Q: The target is a bacterial T6SS immunity protein Tdi1 C-terminal domain-containing protein, possibly just one domain of it.

Target: MALSWNDLTCTPDAEAIEALAESWRWRVGDAFTPLVFTAFGDMFYEADEGGIFWLNTGTAELERVAESVEGFNNLLREEVAEDWLLPGLVEALIEAGKTRAPGECYTYVTLPVFAEGEYTVENLNPVPAKEHFELTGSVLQQLQDVPDGTNVNIDITH

Starting minibinder: SFEEKAGSDNPEELYEILKKEVKEKEKKGEALNPKYFMAYLIVRERMIREMEERGEEVEELTLKFNLYLSPDRGKKRRRR

Computed backbone of the complex, before any changes:
């Protein structure tokens, strides 16, 4: 199967971008410009103070990946981009009939921060990006101070 | 159960089933089935949004899950 850029990315609408900004403010602050969203709802952004960052919305991990947009675009042509875009998993999801509209991303049945959450076709479903951003941002915010390697009772109110 | 009604297209029916399961699990001191983690969250949020848009009162509903937070928070799976 030949994958396109549209297969590997997501195009959230303005409402979804606003939801990300609100639900993820605790992690990324207010001073950023989105560049690319992956099929899994991760965000590459340019920080106002400089640098290109990858936000993993399944784990809340935040990483500087390049110093400039030009450097980032060069990295997208490299093998390292496969760790971000997961093209083999995207291909498997499409082959399983899990298709997406441009404003949808694959979200997790169980988040990958949990032992039960794996990067598998069975653990991923298409949803509107807005819902993915809201729910992952909320859940991962609650986990930010919880010790690793423990069983947790997660209470999600509202 | 939510599993028995998972084929329903009626969002109000799914939300009522969710509320019933939450109350039943709370009575037993049990957590919700993690197999439906995201589906439970989505059903609740969609119905809350609809009720708020209609000006309807939304009762508080807490979804409780018991999950193991992995030691590296999934970093090995990220390929870095």
């Amino acid at each position: 199967m030949a994958l396109s850029w549209n297969d590997l990315t997501c195009t959230p609408d303005a409402e979804a971008i606003e939801a990300l900004a609100e639900s993820w403010r605790w992690r990324v602050g207010d001073a950023f410009t989105p560049l690319v969203f992956t099929a899994f709802g991760d965000m590459f952004y340019e920080a106002d103070e400089g640098g290109i960052f990858w936000l993993n919305t399944g784990t809340a991990e935040l990483e500087r990946v390049a110093e400039s947009v030009e450097g980032f675009n060069n990295l997208l042509r490299e093998e390292v981009a496969e760790d971000w875009l997961l093209p083999g998993l995207v291909e498997a999801l499409i082959e399983a009939g899990k298709t997406r509209a441009p404003g949808e991303c694959y979200t997790y049945v169980t988040l990958p921060v949990f032992a039960e959450g794996e990067y598998t076709v069975e653990n991923l479903n298409p949803v509107p990006a807005k819902e993915h951003f809201e729910l992952t941002g909320s859940v991962l915010q609650q986990l930010q101070d919880v010790p690793d390697g423990t069983n947790v009772n997660i209470d999600i109110t509202h | 159960s939510f599993e028995e009604k998972a084929g329903s297209d009626n969002p109000e029916e799914l939300y009522e089933i969710l509320k019933k399961e939450v109350k039943e699990k709370e009575k037993k001191g049990e957590a919700l089935n993690p197999k439906y983690f995201m589906a439970y969250l989505i059903v609740r949020e969609r119905m809350i949004r609809e009720m708020e848009e209609r000006g309807e009162e939304v009762e508080e509903l807490t979804l409780k899950f018991n999950l193991y937070l992995s030691p590296d928070r999934g970093k090995k799976r990220r390929r870095r």

How does the binder sit?

A: All structures and binding effects here are computed predictions, not laboratory measurements. The binder's third helix lays Phe37, Met38 and Leu41 on a hydrophobic patch that includes target Val109, Leu111 and Leu135. Its strand, Leu63 to Leu69, pairs with the target backbone from Gly149 to Ile156, and a basic tail follows.

Q: What does F65A do in the first round?

A: It is predicted to be damaging. This strand position keeps its backbone hydrogen bond to target Ile154, but binder Phe37 shifts off target Leu111 and Val139. The lost ring may help position the helix.

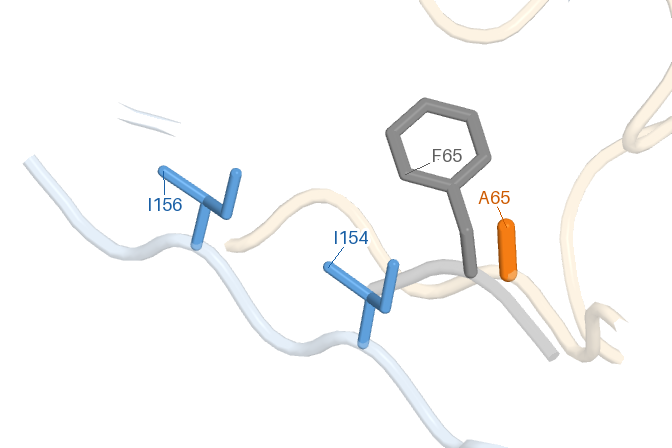
F65A beside target Ile154 and Ile156, with the old side chain gray, the new one orange and target residues blue. Throughout, dashed lines are the polar contacts of just the one model drawn; the text goes by what most predictions agree on, which may be fewer bonds.

Q: And A39D, in the third helix?

A: It scores far above the start and becomes the parent sequence, on which further mutations are made. Alanine has no steady target contact, and aspartate only grazes target Asn125, so the contacts don't explain the gain.

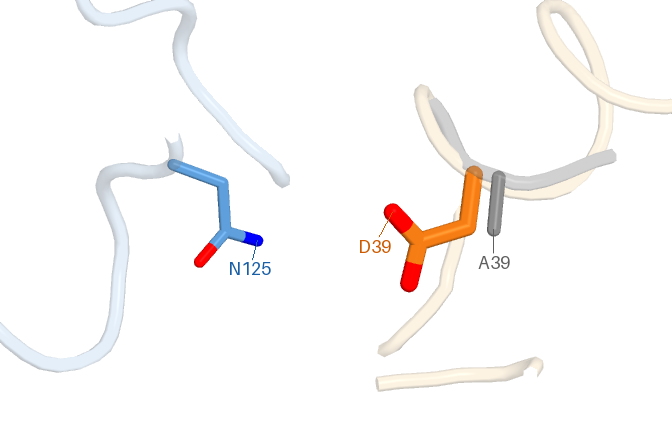
A39D with target Asn125.

Q: What about F37V, L41W, E45F and L63I together?

A: They are predicted to destabilize the complex severely. The binder can't be placed reliably, so its new contacts are unknown. Shrinking Phe37 while enlarging Leu41, which lay against target Leu135 and Ile156, may spoil the helix's fit.

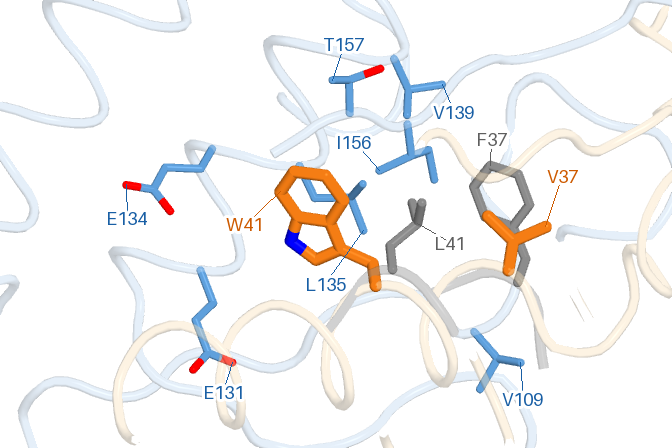
L41W and F37V near target Val109, Leu135, Val139 and Ile156.

Q: How do L63A and Y68F fare?

A: They score far below the parent sequence. Both strand positions keep their backbone pairing, but residue 68 loses a hydrogen bond to target Glu116, and binder Phe37 leaves target Ile156. Either mutation could be responsible.

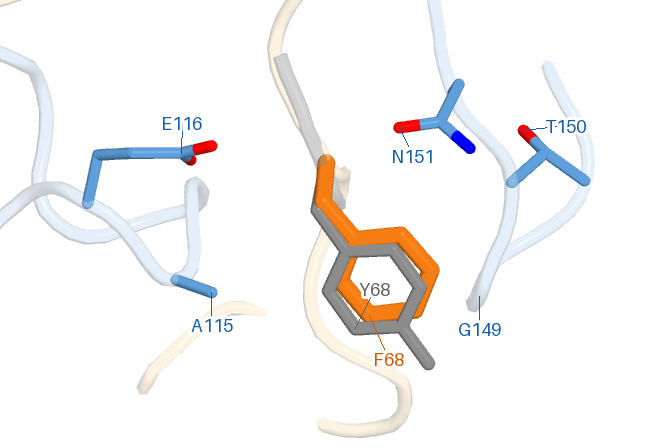
Y68F with target Ala115, Glu116 and Asn151.

Q: What comes of R44Y, L67F, Y68K and K76R?

A: The set is expected to reduce affinity. In the tail, Arg76 gains a salt bridge to target Asp42, but Lys68 gives up the tyrosine's packing against target Ala115, Thr150 and Asn151. That loss, or the bulk of Phe67, may outweigh the gain.

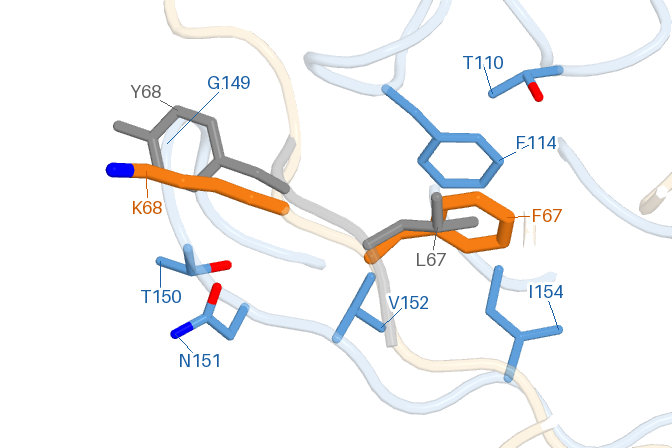
Y68K and L67F among target Thr110, Phe114, Gly149 and Ile154.

Q: And I42R, R44L, Y68K and G74F?

A: This round is predicted to be damaging. Phe74 reaches target Thr59 and Glu61, but Lys68 retains only its backbone bond to target Ala115, and Leu44 lacks arginine's hydrogen bond to target Ile156. No single cause can be separated out.

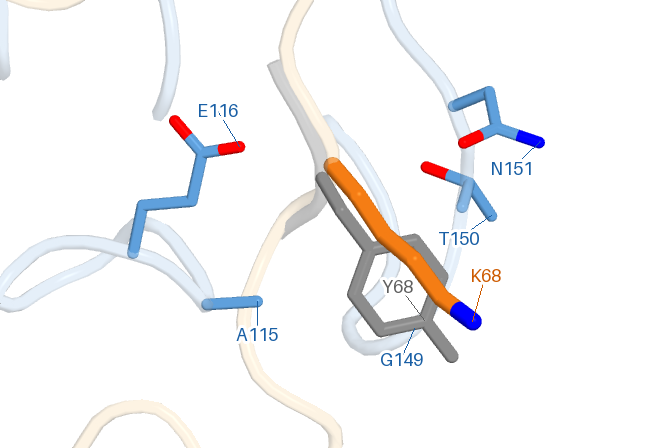
Y68K with target Ala115, Gly149 and Asn151.

Q: What about E13L, R44Y, L67V and Y68E?

A: They are predicted to be advantageous, and all join the parent sequence. Val67 stays against target Phe114 and trades target Glu116 for Ile154, a nonpolar setting that plausibly suits a compact, strand-favoring residue. Tyr44 rests on target His158, Glu68 still holds target Ala115, and Leu13 makes no steady target contact. Credit belongs to the set.

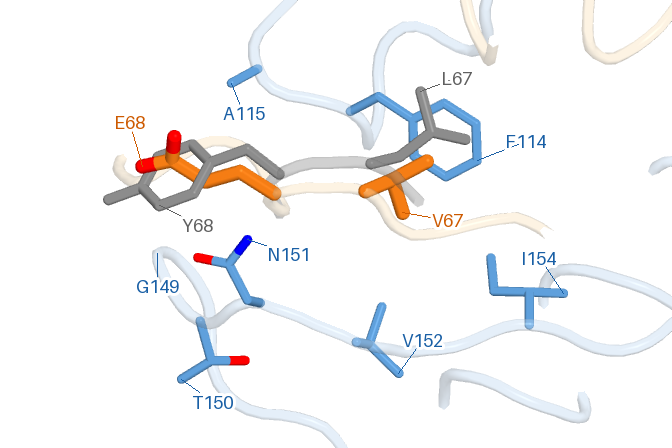
Y68E and L67V with target Phe114, Ala115 and Ile154.

Q: How about K5I, D39S, Y44F and V67L?

A: A large drop in affinity is expected. Leu67 loses valine's contact with target Ile154, and Ser39 no longer brushes target Asn125, while Phe44 still meets target His158. Giving up Asp39 may matter, considering its effect alone.

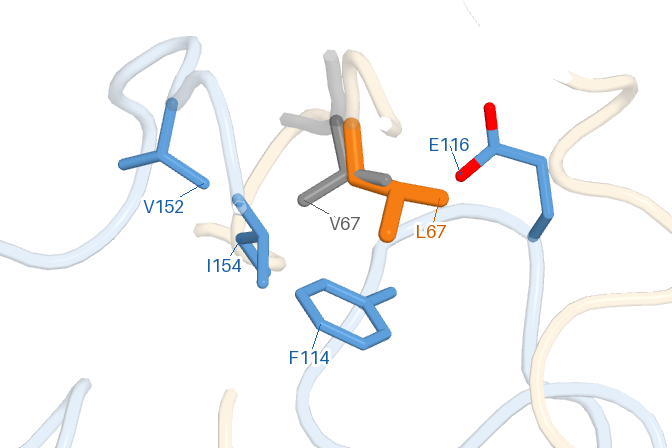
V67L with target Phe114, Val152 and Ile154.

Q: What does L61V do?

A: It is predicted to be tolerated, with no clear gain, so it isn't kept. Either side chain at this loop position only skims target Ile156 and Thr157.

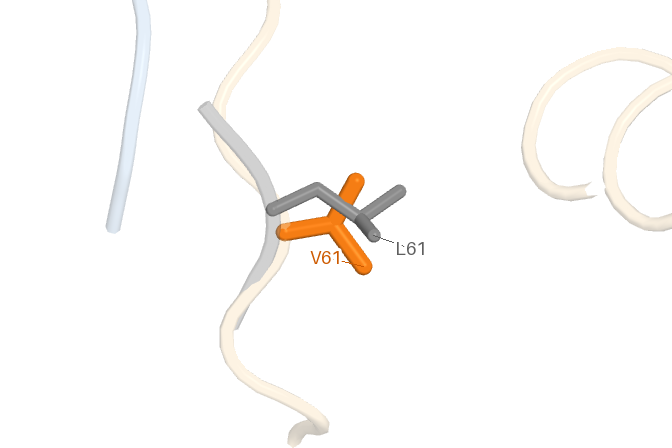
L61V, with no target residue close enough to draw.

Q: And I48T with N66I?

A: The pair is predicted to stabilize the complex and is carried forward. Thr48 drops the helix's contact at that position with target His158, and Ile66 loses hydrogen bonds to target Asn151 and Asn153. Those losses don't explain the gain, though isoleucine's preference for strands might contribute.

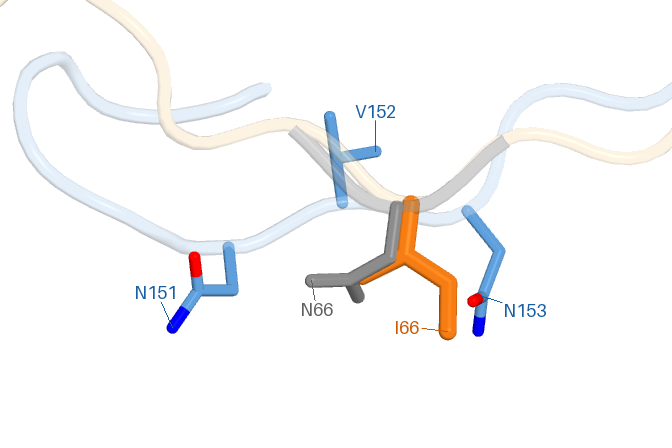
N66I beside target Asn151, Val152 and Asn153.

Q: What follows from E45K, E68N, R73K and K76R?

A: They score about level with the parent sequence, which stays. Lys73 preserves the salt bridge to target Asp148. Arg76 takes over target Asp42 and Trp54 from binder Arg77, so the tail seems largely to reshuffle its contacts.

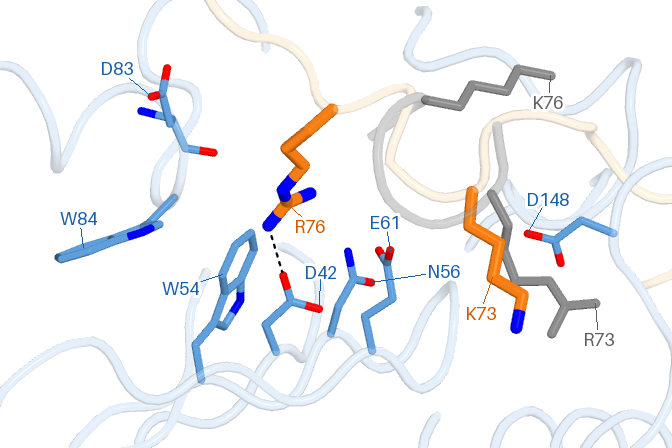
K76R and R73K with target Asp42, Trp54 and Asp148, the old binder overlaid on the new pose.

Q: What about P34A, F37Y, E68D and R77Y?

A: They are predicted to be very damaging. Ala34 loses a backbone hydrogen bond to target Thr110, and Tyr77 forfeits the salt bridge to target Asp42. Tyr37 loses touch with target Val139 and Ile154, perhaps because its hydroxyl suits that hydrophobic patch poorly.

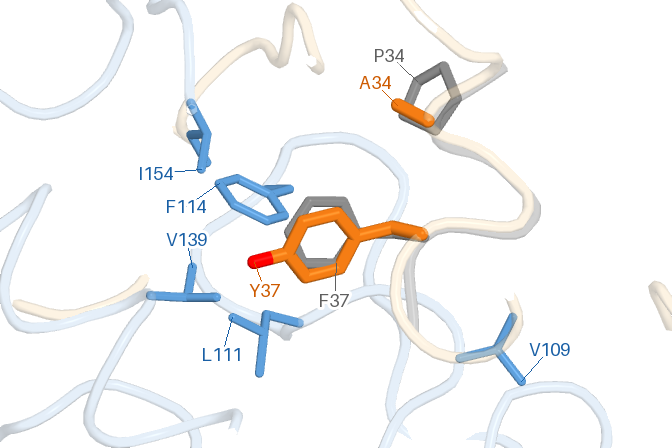
F37Y and P34A near target Leu111, Phe114, Val139 and Ile154.

Q: And Y44R, E50I, V67L and E68Y?

A: This combination scores below the parent sequence. Tyr68 regains its broad contact with target Gly149 to Asn151, but binder Phe37 leaves target Ile154 and binder Lys64 loses its salt bridge to target Asp155. The result supports keeping Tyr44, Val67 and Glu68 as a group.

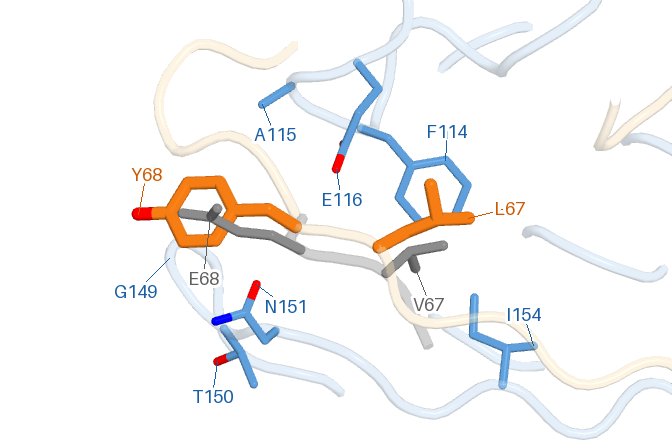
E68Y and V67L with target Phe114, Ala115, Glu116 and Asn151.

Q: How do S1Q and V67F fare?

A: They are expected to reduce affinity sharply. Phe67 adds contact with target Thr110, but binder Met38 leaves target Leu111, and binder Lys64 again loses its bridge. Since residue 1 has no steady target contact, crowding by the ring is the likelier cause.

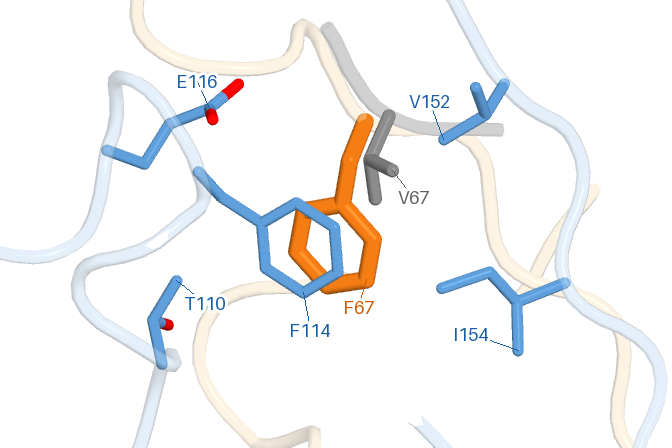
V67F among target Thr110, Phe114 and Ile154.

Q: What about D39A with E68N?

A: The pair is predicted to destabilize the complex. Ala39 swaps packing against target Val109 for a backbone bond, and Asn68 adds a hydrogen bond to target Asn151, so the contacts offer little explanation. E68N appears in an earlier tolerated set, which points tentatively to losing Asp39.

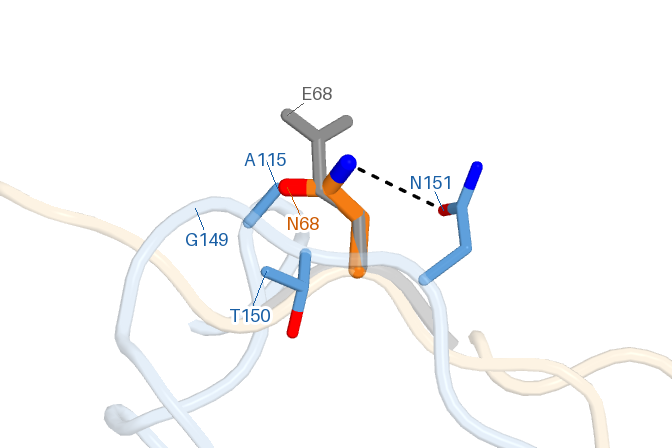
E68N with target Ala115 and Asn151.

Q: What does E45H change?

A: Predicted affinity hardly moves, and Glu45 stays. This helix position still lies against target Leu135, while its hydrogen bond switches from target His158 to Glu134, apparently an even trade.

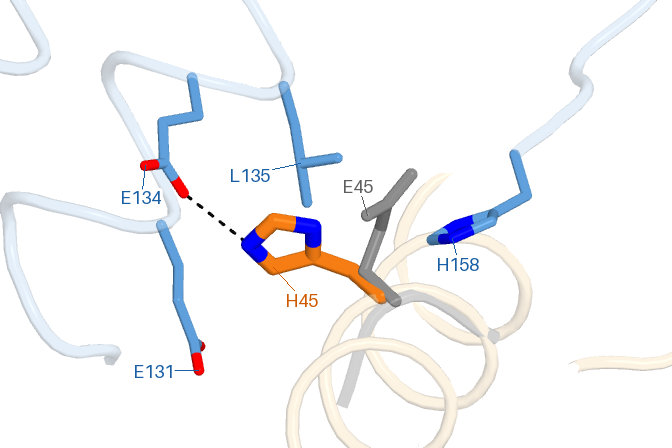
E45H with target Glu134, Leu135 and His158.

Q: And R46M with G74N?

A: Together they are predicted to be tolerated, but aren't adopted. Met46 touches target Glu131 without arginine's salt bridge, and Asn74 settles against target Glu61. Binder Arg49 picks up the bridge, which may compensate.

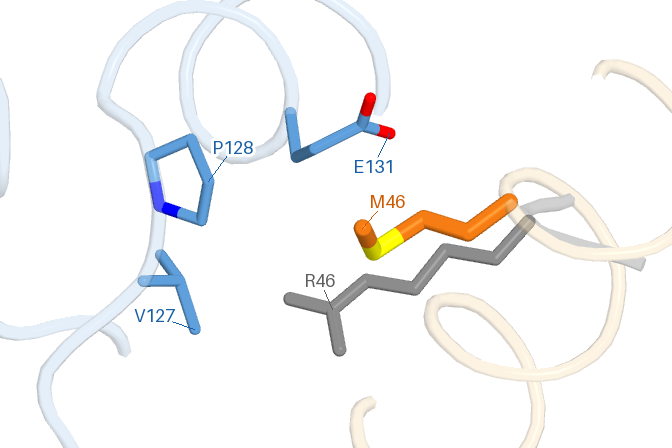
R46M near target Val127, Pro128 and Glu131.

Q: How about F37I, L63I, V67W and R80N?

A: This round scores far below the parent sequence. Ile37 and Trp67 each retain only target Phe114, and the strand loses backbone bonds to target Gly149, Val152 and Ile156. Tryptophan's bulk may pry the strands apart, though it isn't tested alone.

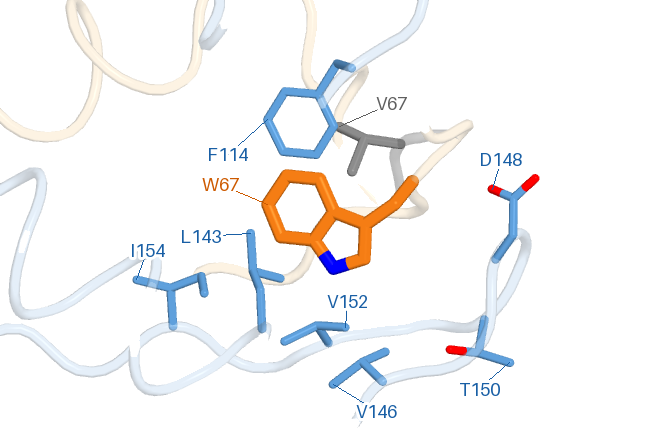
V67W among target Phe114, Val146, Val152 and Ile154.

Q: And R49H?

A: It is predicted to be neutral, so Arg49 remains. Histidine at this helix position sheds both the salt bridge to target Glu134 and the likely repulsion from target Lys130, changes that may cancel.

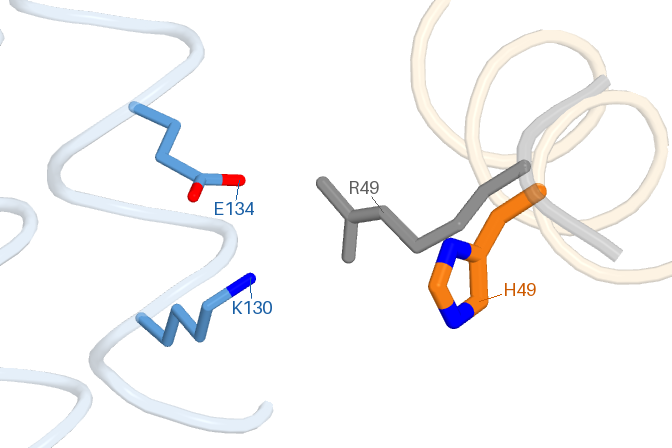
R49H with target Lys130 and Glu134.

Q: Which design is best overall?

A: The one carrying E13L, A39D, R44Y, I48T, N66I, L67V and Y68E. It scores far above the start, with a confidently predicted interface.

Its sequence: SFEEKAGSDNPELLYEILKKEVKEKEKKGEALNPKYFMDYLIVYERMTREMEERGEEVEELTLKFIVELSPDRGKKRRRR

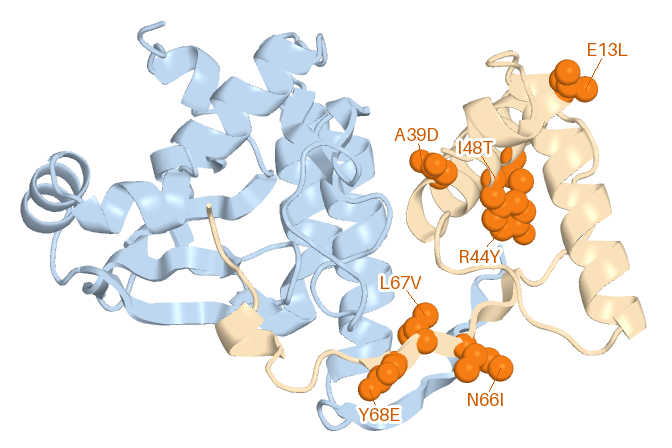
The final complex, with the target pale blue, the binder pale orange and side chains that differ from the start as orange spheres.

Q: What does this target want from a binder?

A: The predictions favor a hydrophobic helix face beside a paired strand. On the helix, Phe37, Met38 and Leu41 cover the patch around target Leu111, Phe114 and Leu135. Aspartate is preferred at 39, the one gain traced to a single mutation, although its mechanism is unclear.

Along the strand, they favor intact backbone pairing, phenylalanine over alanine at 65, and a compact valine at 67 against target Phe114 and Ile154. Val67, Tyr44, Glu68, Thr48 and Ile66 all earn their places in combinations. Basic side chains at binder positions 64, 73 and 77 meet target Asp155, Asp148 and Asp42 respectively, while binder positions 45, 46, 49 and 61 accept the replacements tried.

The predictions argue against aromatic residues at 67, lysine at 68, and replacing Phe37, Asp39 or Leu63, though that evidence comes mostly from grouped mutations.